# Mutations in a nanobody directed at a Zooshikella monooxygenase

A helical proline, cradled by framework phenylalanines of the starting nanobody, marks the site examined here on the antibiotic biosynthesis monooxygenase from Zooshikella. A lysine and an arginine precede it, and a loop follows. Every structure and outcome below is computed, and none has been tested in the laboratory.

Target sequence: MMIKVIVSRQLSEGVEPNYEILLKEALQTVVIASGFISAESLVDVNDANHRLLISHWTDIQSWQKWLYSEARKNLVGQIRPMLCYEEEVKIYIHSEQHLGLVSVTPHR

Starting nanobody: QVQLQESGGGLVQAGGSLRLSCAASGRLSSVAFMGWFRKAPGKEREFVAAIDLSDDDIYYADSVKGRFAFSRDNAKNTVYLQMNSLKPEDTAVYYCVATRLVKGRFRPNRFNNYWGQGTQVTVSS

The two are predicted to dock like this:
Amino acid sequence: MMIKVIVSRQLSEGVEPNYEILLKEALQTVVIASGFISAESLVDVNDANHRLLISHWTDIQSWQKWLYSEARKNLVGQIRPMLCYEEEVKIYIHSEQHLGLVSVTPHR
Amino acid sequence: QVQLQESGGGLVQAGGSLRLSCAASGRLSSVAFMGWFRKAPGKEREFVAAIDLSDDDIYYADSVKGRFAFSRDNAKNTVYLQMNSLKPEDTAVYYCVATRLVKGRFRPNRFNNYWGQGTQVTVSS
Repeated sequence: MMIKVIVSRQLSEGVEPNYEILLKEALQTVVIASGFISAESLVDVNDANHRLLISHWTDIQSWQKWLYSEARKNLVGQIRPMLCYEEEVKIYIHSEQHLGLVSVTPHR
Repeated sequence: QVQLQESGGGLVQAGGSLRLSCAASGRLSSVAFMGWFRKAPGKEREFVAAIDLSDDDIYYADSVKGRFAFSRDNAKNTVYLQMNSLKPEDTAVYYCVATRLVKGRFRPNRFNNYWGQGTQVTVSS
């Protein structure tokens, strides 16, 4: 079941260019990960230090393999000192996929 | 509530070495990370190296890997940065940072960063 993963980060003041370099390295690494489909990096228009990374994966197992990989650990280990909070990770499926898993009467 | 004192900066020729020290005091029990950032004139502050105190894993920026070595006193009050094969591009004010983790009930854990005053490193060609 295909998933979307949303990683939310709040950067400390003054680290934005350094974060962009590390994010670029992370994206260059993850594009060859098994089950990776795509990613996009977003900036909150009201807070340039509030960042979202949205990635799309073929299944949760592929995401978990990347999540626990040494490559991701190394990149995130450099990013964490730049954050005001621990990053938040939320995992979603498309609502149409959820409807396909439940009966034809979804409002019961 | 965490105080940091850096030392060991100075003027050195390219190819030379310096060792930075950062002594920490105050409320250290919840410090999750300790590390170094640097700021050169006309540039934003950049990550250099840090230790995650939960597992003692050490992280380096690619620009310093193989040249800089991070270490820590067993008493856990002082961290060091051994800087070898110094280049003019390493010229910067180096800041020690300590990060306290504050557990959140209704939100992710907060990181409170404490910064030293900085120590100047100048590498002449």

Residues are numbered sequentially along each chain, without an antibody numbering scheme. Each mutant is made from, and compared with, the best design so far, called the parent.

## 1. N109S

In the binder's CDR3, N109 rests against target E86, and their backbones share a hydrogen bond. The serine mutant ranks far worse and is dropped. It has no reliable pose on the target. Serine could make the same backbone bond, so the contacts do not explain the size of the loss.

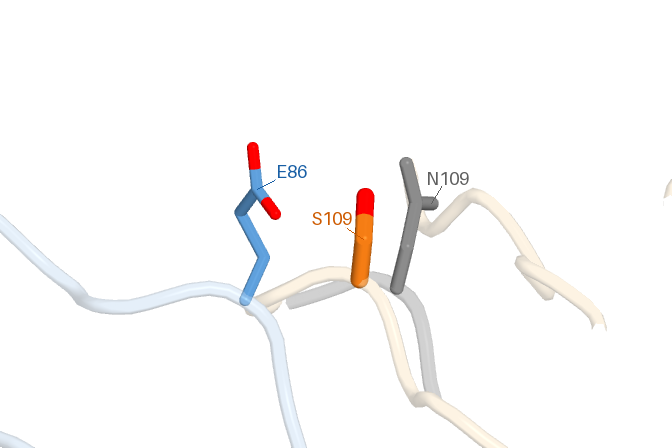
N109S beside target E86, with the old side chain in gray, the new one in orange and the target in blue. In every panel, a dashed line is a polar contact in that particular model; the text goes by what most predictions agree on, which may be fewer bonds.

## 2. S30G/N113D

Binder S30 in CDR1 has no stable target contact, while N113 in CDR3 hydrogen-bonds to target S12. The calculation strongly disfavors the pair, and the parent stays. No dependable pose emerges. A negative charge at 113 or a more flexible CDR1 could be responsible.

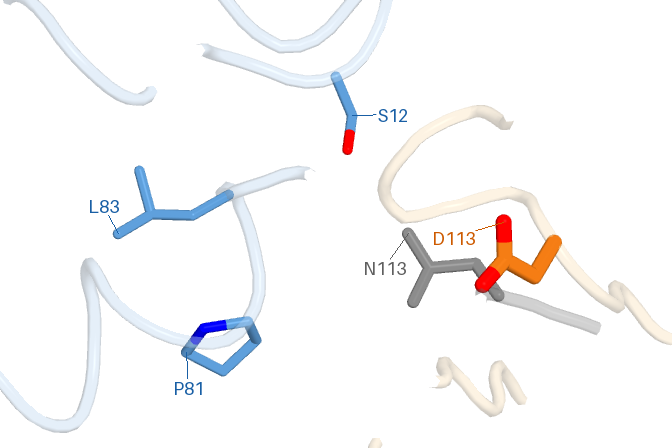
N113D with target S12, P81 and L83.

## 3. D57Q

D57 in the binder's CDR2 forms a salt bridge with target K73. Glutamine is expected to reduce affinity and is not kept. The mutant cannot be placed with confidence, probably because a neutral amide is a poor substitute for a carboxylate opposite the lysine.

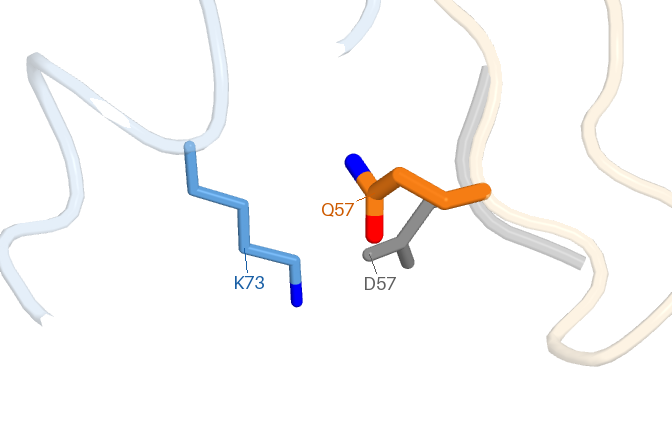
D57Q with target K73.

## 4. S30D/N113H

Aspartate replaces binder S30, which lacks a steady partner, and histidine replaces N113, which bonds to target S12. This mutant ranks better and becomes the parent.

H113 hydrogen-bonds to the backbone of target P81, while D30 makes no lasting contact. Binder F47 loses its packing against target M82, and N109 loses its backbone bond to target E86. The histidine ring may reach a backbone partner that asparagine does not, although this pair alone cannot assign the gain to either mutation.

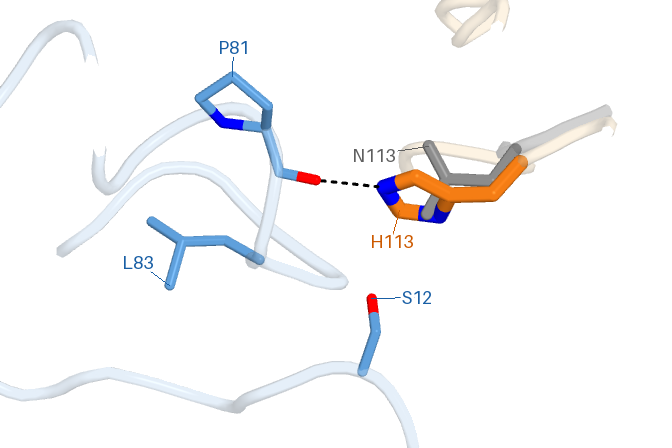
N113H with target S12, P81 and L83.

## 5. T99V

Binder T99, near the start of CDR3, has no consistent contact with the target. Valine is favored by the calculation and is carried forward with S30D/N113H.

V99 only grazes target P81, but binder F33 now packs against that proline. Binder P108 gains packing against target E86, and the backbone bond from N109 returns. Exchanging a hydroxyl for a methyl group preserves the branched shape and may give the proline a more suitable, nonpolar surrounding.

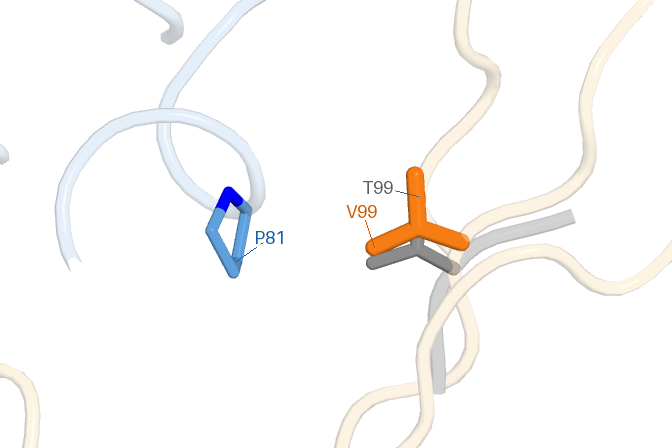
T99V with target P81.

## 6. D55V/H113W

Binder D55 in CDR2, initially salt-bridged to target K73, only brushes it in the current parent. H113 bonds to the backbone of target P81. The double mutant ranks far worse and is discarded. Its placement is uncertain. Tryptophan may be too bulky at 113, but the loss of charge at 55 could also contribute.

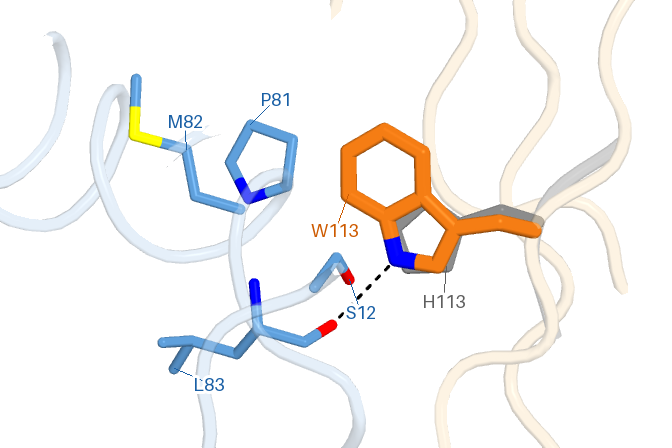
H113W with target S12, P81, M82 and L83.

## 7. D55Y

Here binder D55, in light contact with target K73, changes alone. The calculation disfavors tyrosine, so aspartate remains. Y55 finds no steady partner, and target E86 loses both its packing with binder P108 and its backbone bond with N109. A negative charge near the lysine may help even without a persistent salt bridge.

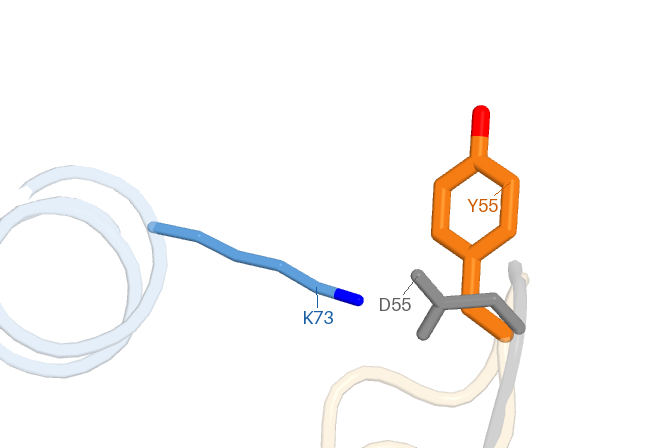
D55Y with target K73.

## 8. L101I/H113D

Both mutations lie in the binder's CDR3, where L101 has no regular target contact and H113 bonds to the backbone of target P81. Together they are expected to reduce affinity sharply, and neither is kept. No reliable pose is found. Both mutants carrying D113 fare badly, which suggests that a carboxylate suits this spot poorly, though each includes a second mutation.

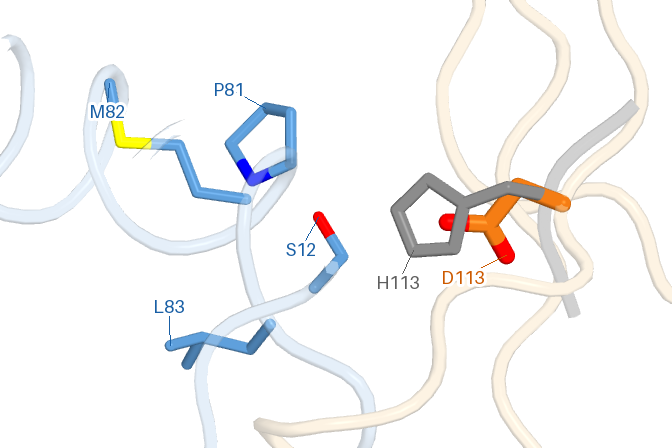
H113D, with the mutant laid onto the parent's pose, beside target S12, P81, M82 and L83.

## 9. P108I/N109R

Binder P108 in CDR3 lies against target Y85, E86 and E88, and N109 pairs with the E86 backbone. The mutant ranks about level with the parent, which is retained.

I108 has no stable contact, R109 only skims Y85 and E86, and binder R110 no longer packs against Y85. The thinner interface does not explain the unchanged rank, but it suggests that these contacts are not indispensable.

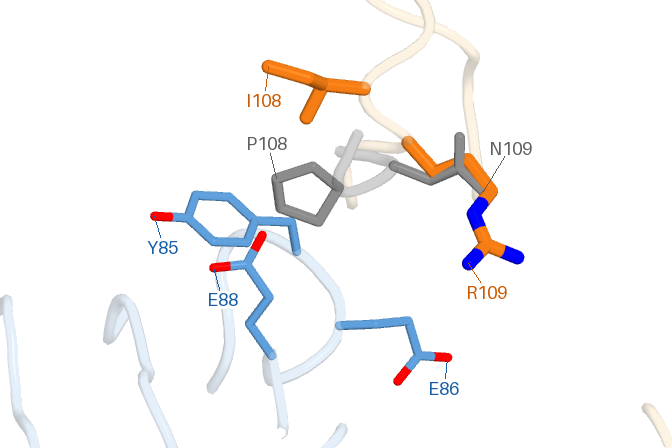
P108I/N109R with target Y85, E86 and E88.

## 10. D55Q/R110Q

Glutamine replaces both binder D55, at the edge of target K73, and R110 in CDR3, which leans on target Y85. The result ranks worse and is set aside.

Q55 still grazes K73, and Q110 lightly touches target C84 and Y85. Binder R107 gains packing and a hydrogen bond with Y85 and a salt bridge with target E88, while P108 loses its packing against target E86. The new contacts apparently fail to offset the loss of one or both charged side chains.

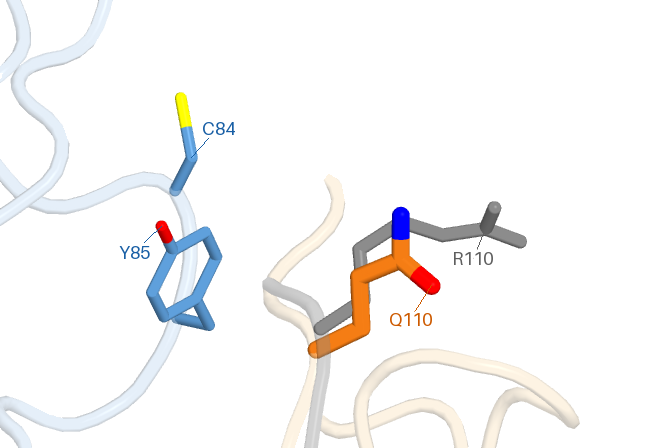
R110Q with target C84 and Y85.

## 11. F33V/D52N

Binder F33 in CDR1 packs against target R80 and P81, and D52 in CDR2 forms a salt bridge with R80. This combination is disfavored by the calculation, leaving the parent in place.

V33 keeps the same partners, while N52 holds R80 by a hydrogen bond. Binder D57, V99 and F111 gain packing against target K73, P81 and R80, respectively. Loss of the charge pair is the likelier cost, although the smaller residue at 33 cannot be excluded.

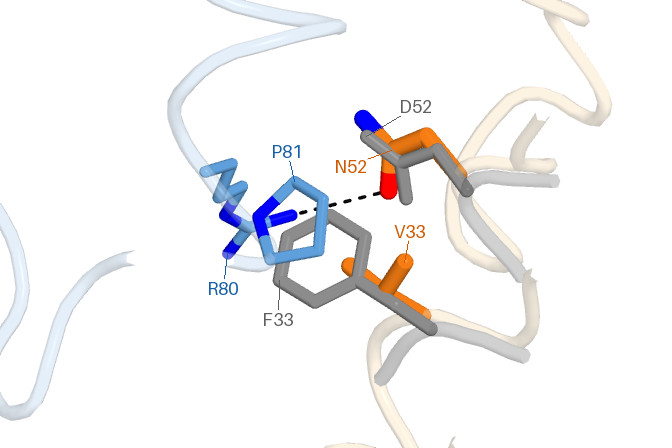
F33V/D52N with target R80 and P81.

## 12. F33Y/D52M

The same binder positions change again: F33, against target R80 and P81, gains a hydroxyl, and D52, paired with R80, becomes methionine. A large reduction in affinity is expected, and the mutant is dropped. It has no trustworthy pose. Methionine offers arginine neither a charge nor a good hydrogen bond, which may explain the steeper fall, though tyrosine could also crowd the site.

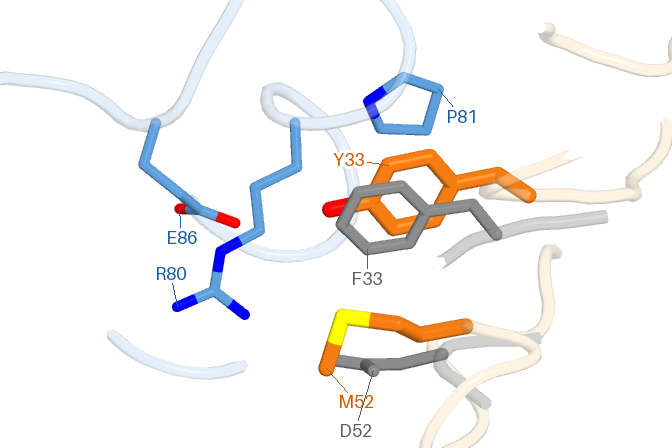
F33Y/D52M with target R80, P81 and E86.

## 13. R110N

Binder R110, which rests on target Y85, now changes alone. Asparagine ranks worse, so arginine stays. N110 makes no steady contact, and target E86 loses its packing with binder P108 and its backbone bond with N109. The long arginine may help to seat this stretch of CDR3. Similar contacts vanish without penalty in P108I/N109R, however, so their loss is an incomplete explanation.

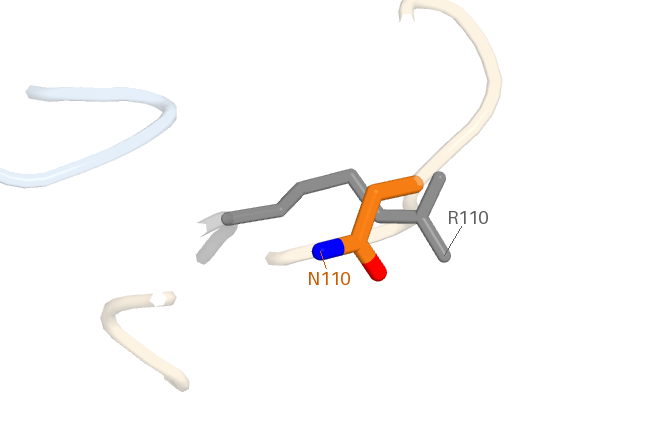
R110N, with the parent laid onto the mutant's pose and no target residue near enough to be drawn.

## 14. H113N

This mutation returns binder H113, bonded to the backbone of target P81, to the starting asparagine. The calculation strongly disfavors it, and histidine is retained. The mutant has no well-defined pose. Because nothing else changes, the comparison shows that histidine itself matters in this parent, plausibly through its bond to P81.

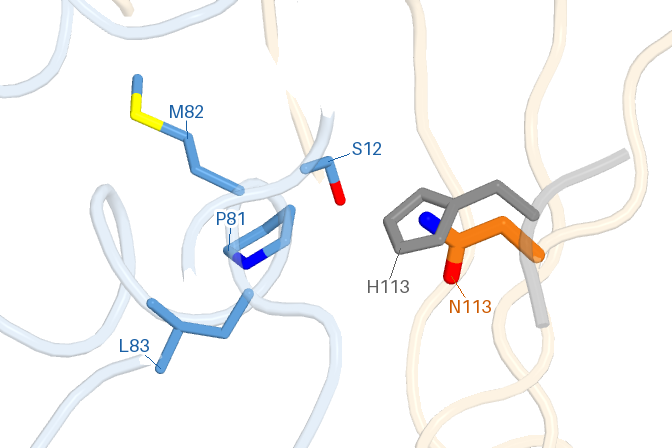
H113N with target S12, P81, M82 and L83.

## 15. F33I/S54D

Binder F33 lies against target R80 and P81, while S54 in CDR2 has no persistent target contact. The pair is expected to enhance affinity, and this mutant becomes the parent.

I33 preserves the packing against R80 and P81, and binder F111 now also reaches R80. D54 has no stable partner. The compact isoleucine may let F111 settle against the arginine, and the added negative charge may complement target K73 and R80 from a distance. Neither effect is isolated.

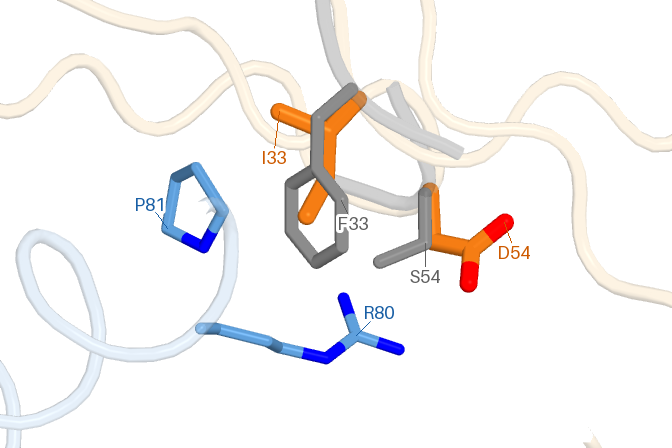
F33I/S54D with target R80 and P81.

## 16. H113N

Asparagine replaces binder H113 in the new parent, where histidine still bonds to the backbone of target P81. The mutant ranks far worse and is not adopted. This time a pose is available, with N113 hydrogen-bonded to target S12 as in the starting design. That bond appears to be a poor replacement for the one histidine makes to P81.

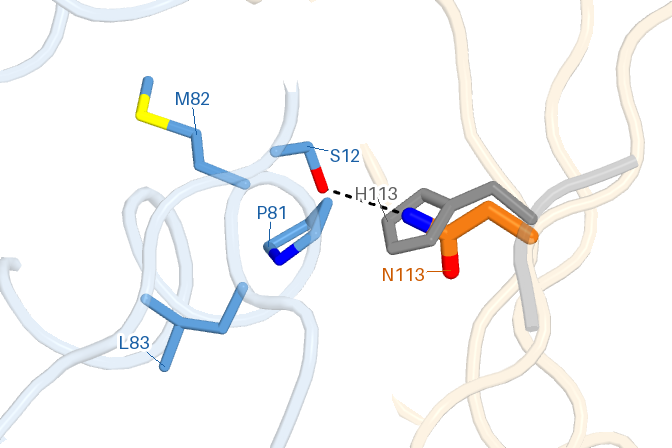
H113N beside target S12, P81, M82 and L83.

## The best design and what the target favors

The best design is mutant 15, which carries S30D/F33I/S54D/T99V/N113H. It ranks far better than the starting nanobody, and its interface is predicted with confidence.

Final nanobody: QVQLQESGGGLVQAGGSLRLSCAASGRLSDVAIMGWFRKAPGKEREFVAAIDLDDDDIYYADSVKGRFAFSRDNAKNTVYLQMNSLKPEDTAVYYCVAVRLVKGRFRPNRFNHYWGQGTQVTVSS

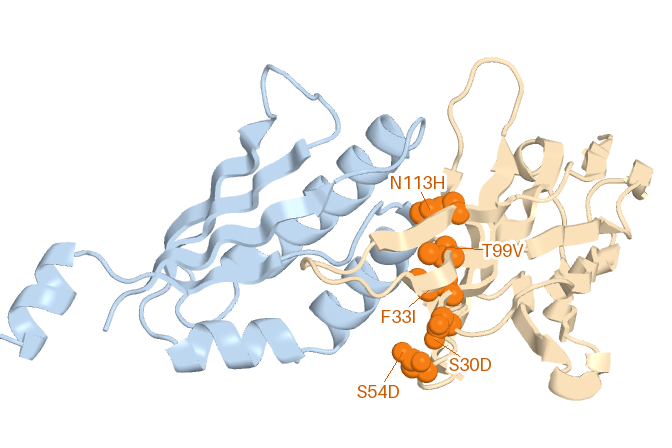
The whole final complex, with the target in pale blue, the binder in pale orange and the side chains that differ from the start as orange spheres.

The predictions favor a nonpolar surface around target P81, supplied by binder I33, F37 and F47 with V99 nearby, and a histidine at 113 bonded to the proline's backbone. They also favor an acidic CDR2, with D52 paired to target R80, D57 paired to target K73, and aspartate kept at 55. D30 and D54 are compatible with a high rank, but neither they nor I33 are tested alone.

In CDR3, binder F111 lies across target R80 and L83 through E86 and pairs with the C84 backbone. It is never mutated, nor are F37, F47 or Y59, which packs against target K73, N74 and G77, so the case for these aromatics rests on modelled contacts. Arginine is preferred at 110, and P108 and N109 are reasonable to keep, although the isoleucine and arginine pair ranks similarly.

The predictions argue against asparagine at binder position 113 or 110, serine at 109, glutamine at 57 and tyrosine at 55. On the weaker evidence of double mutants, they also discourage aspartate or tryptophan at 113 and a neutral residue at 52.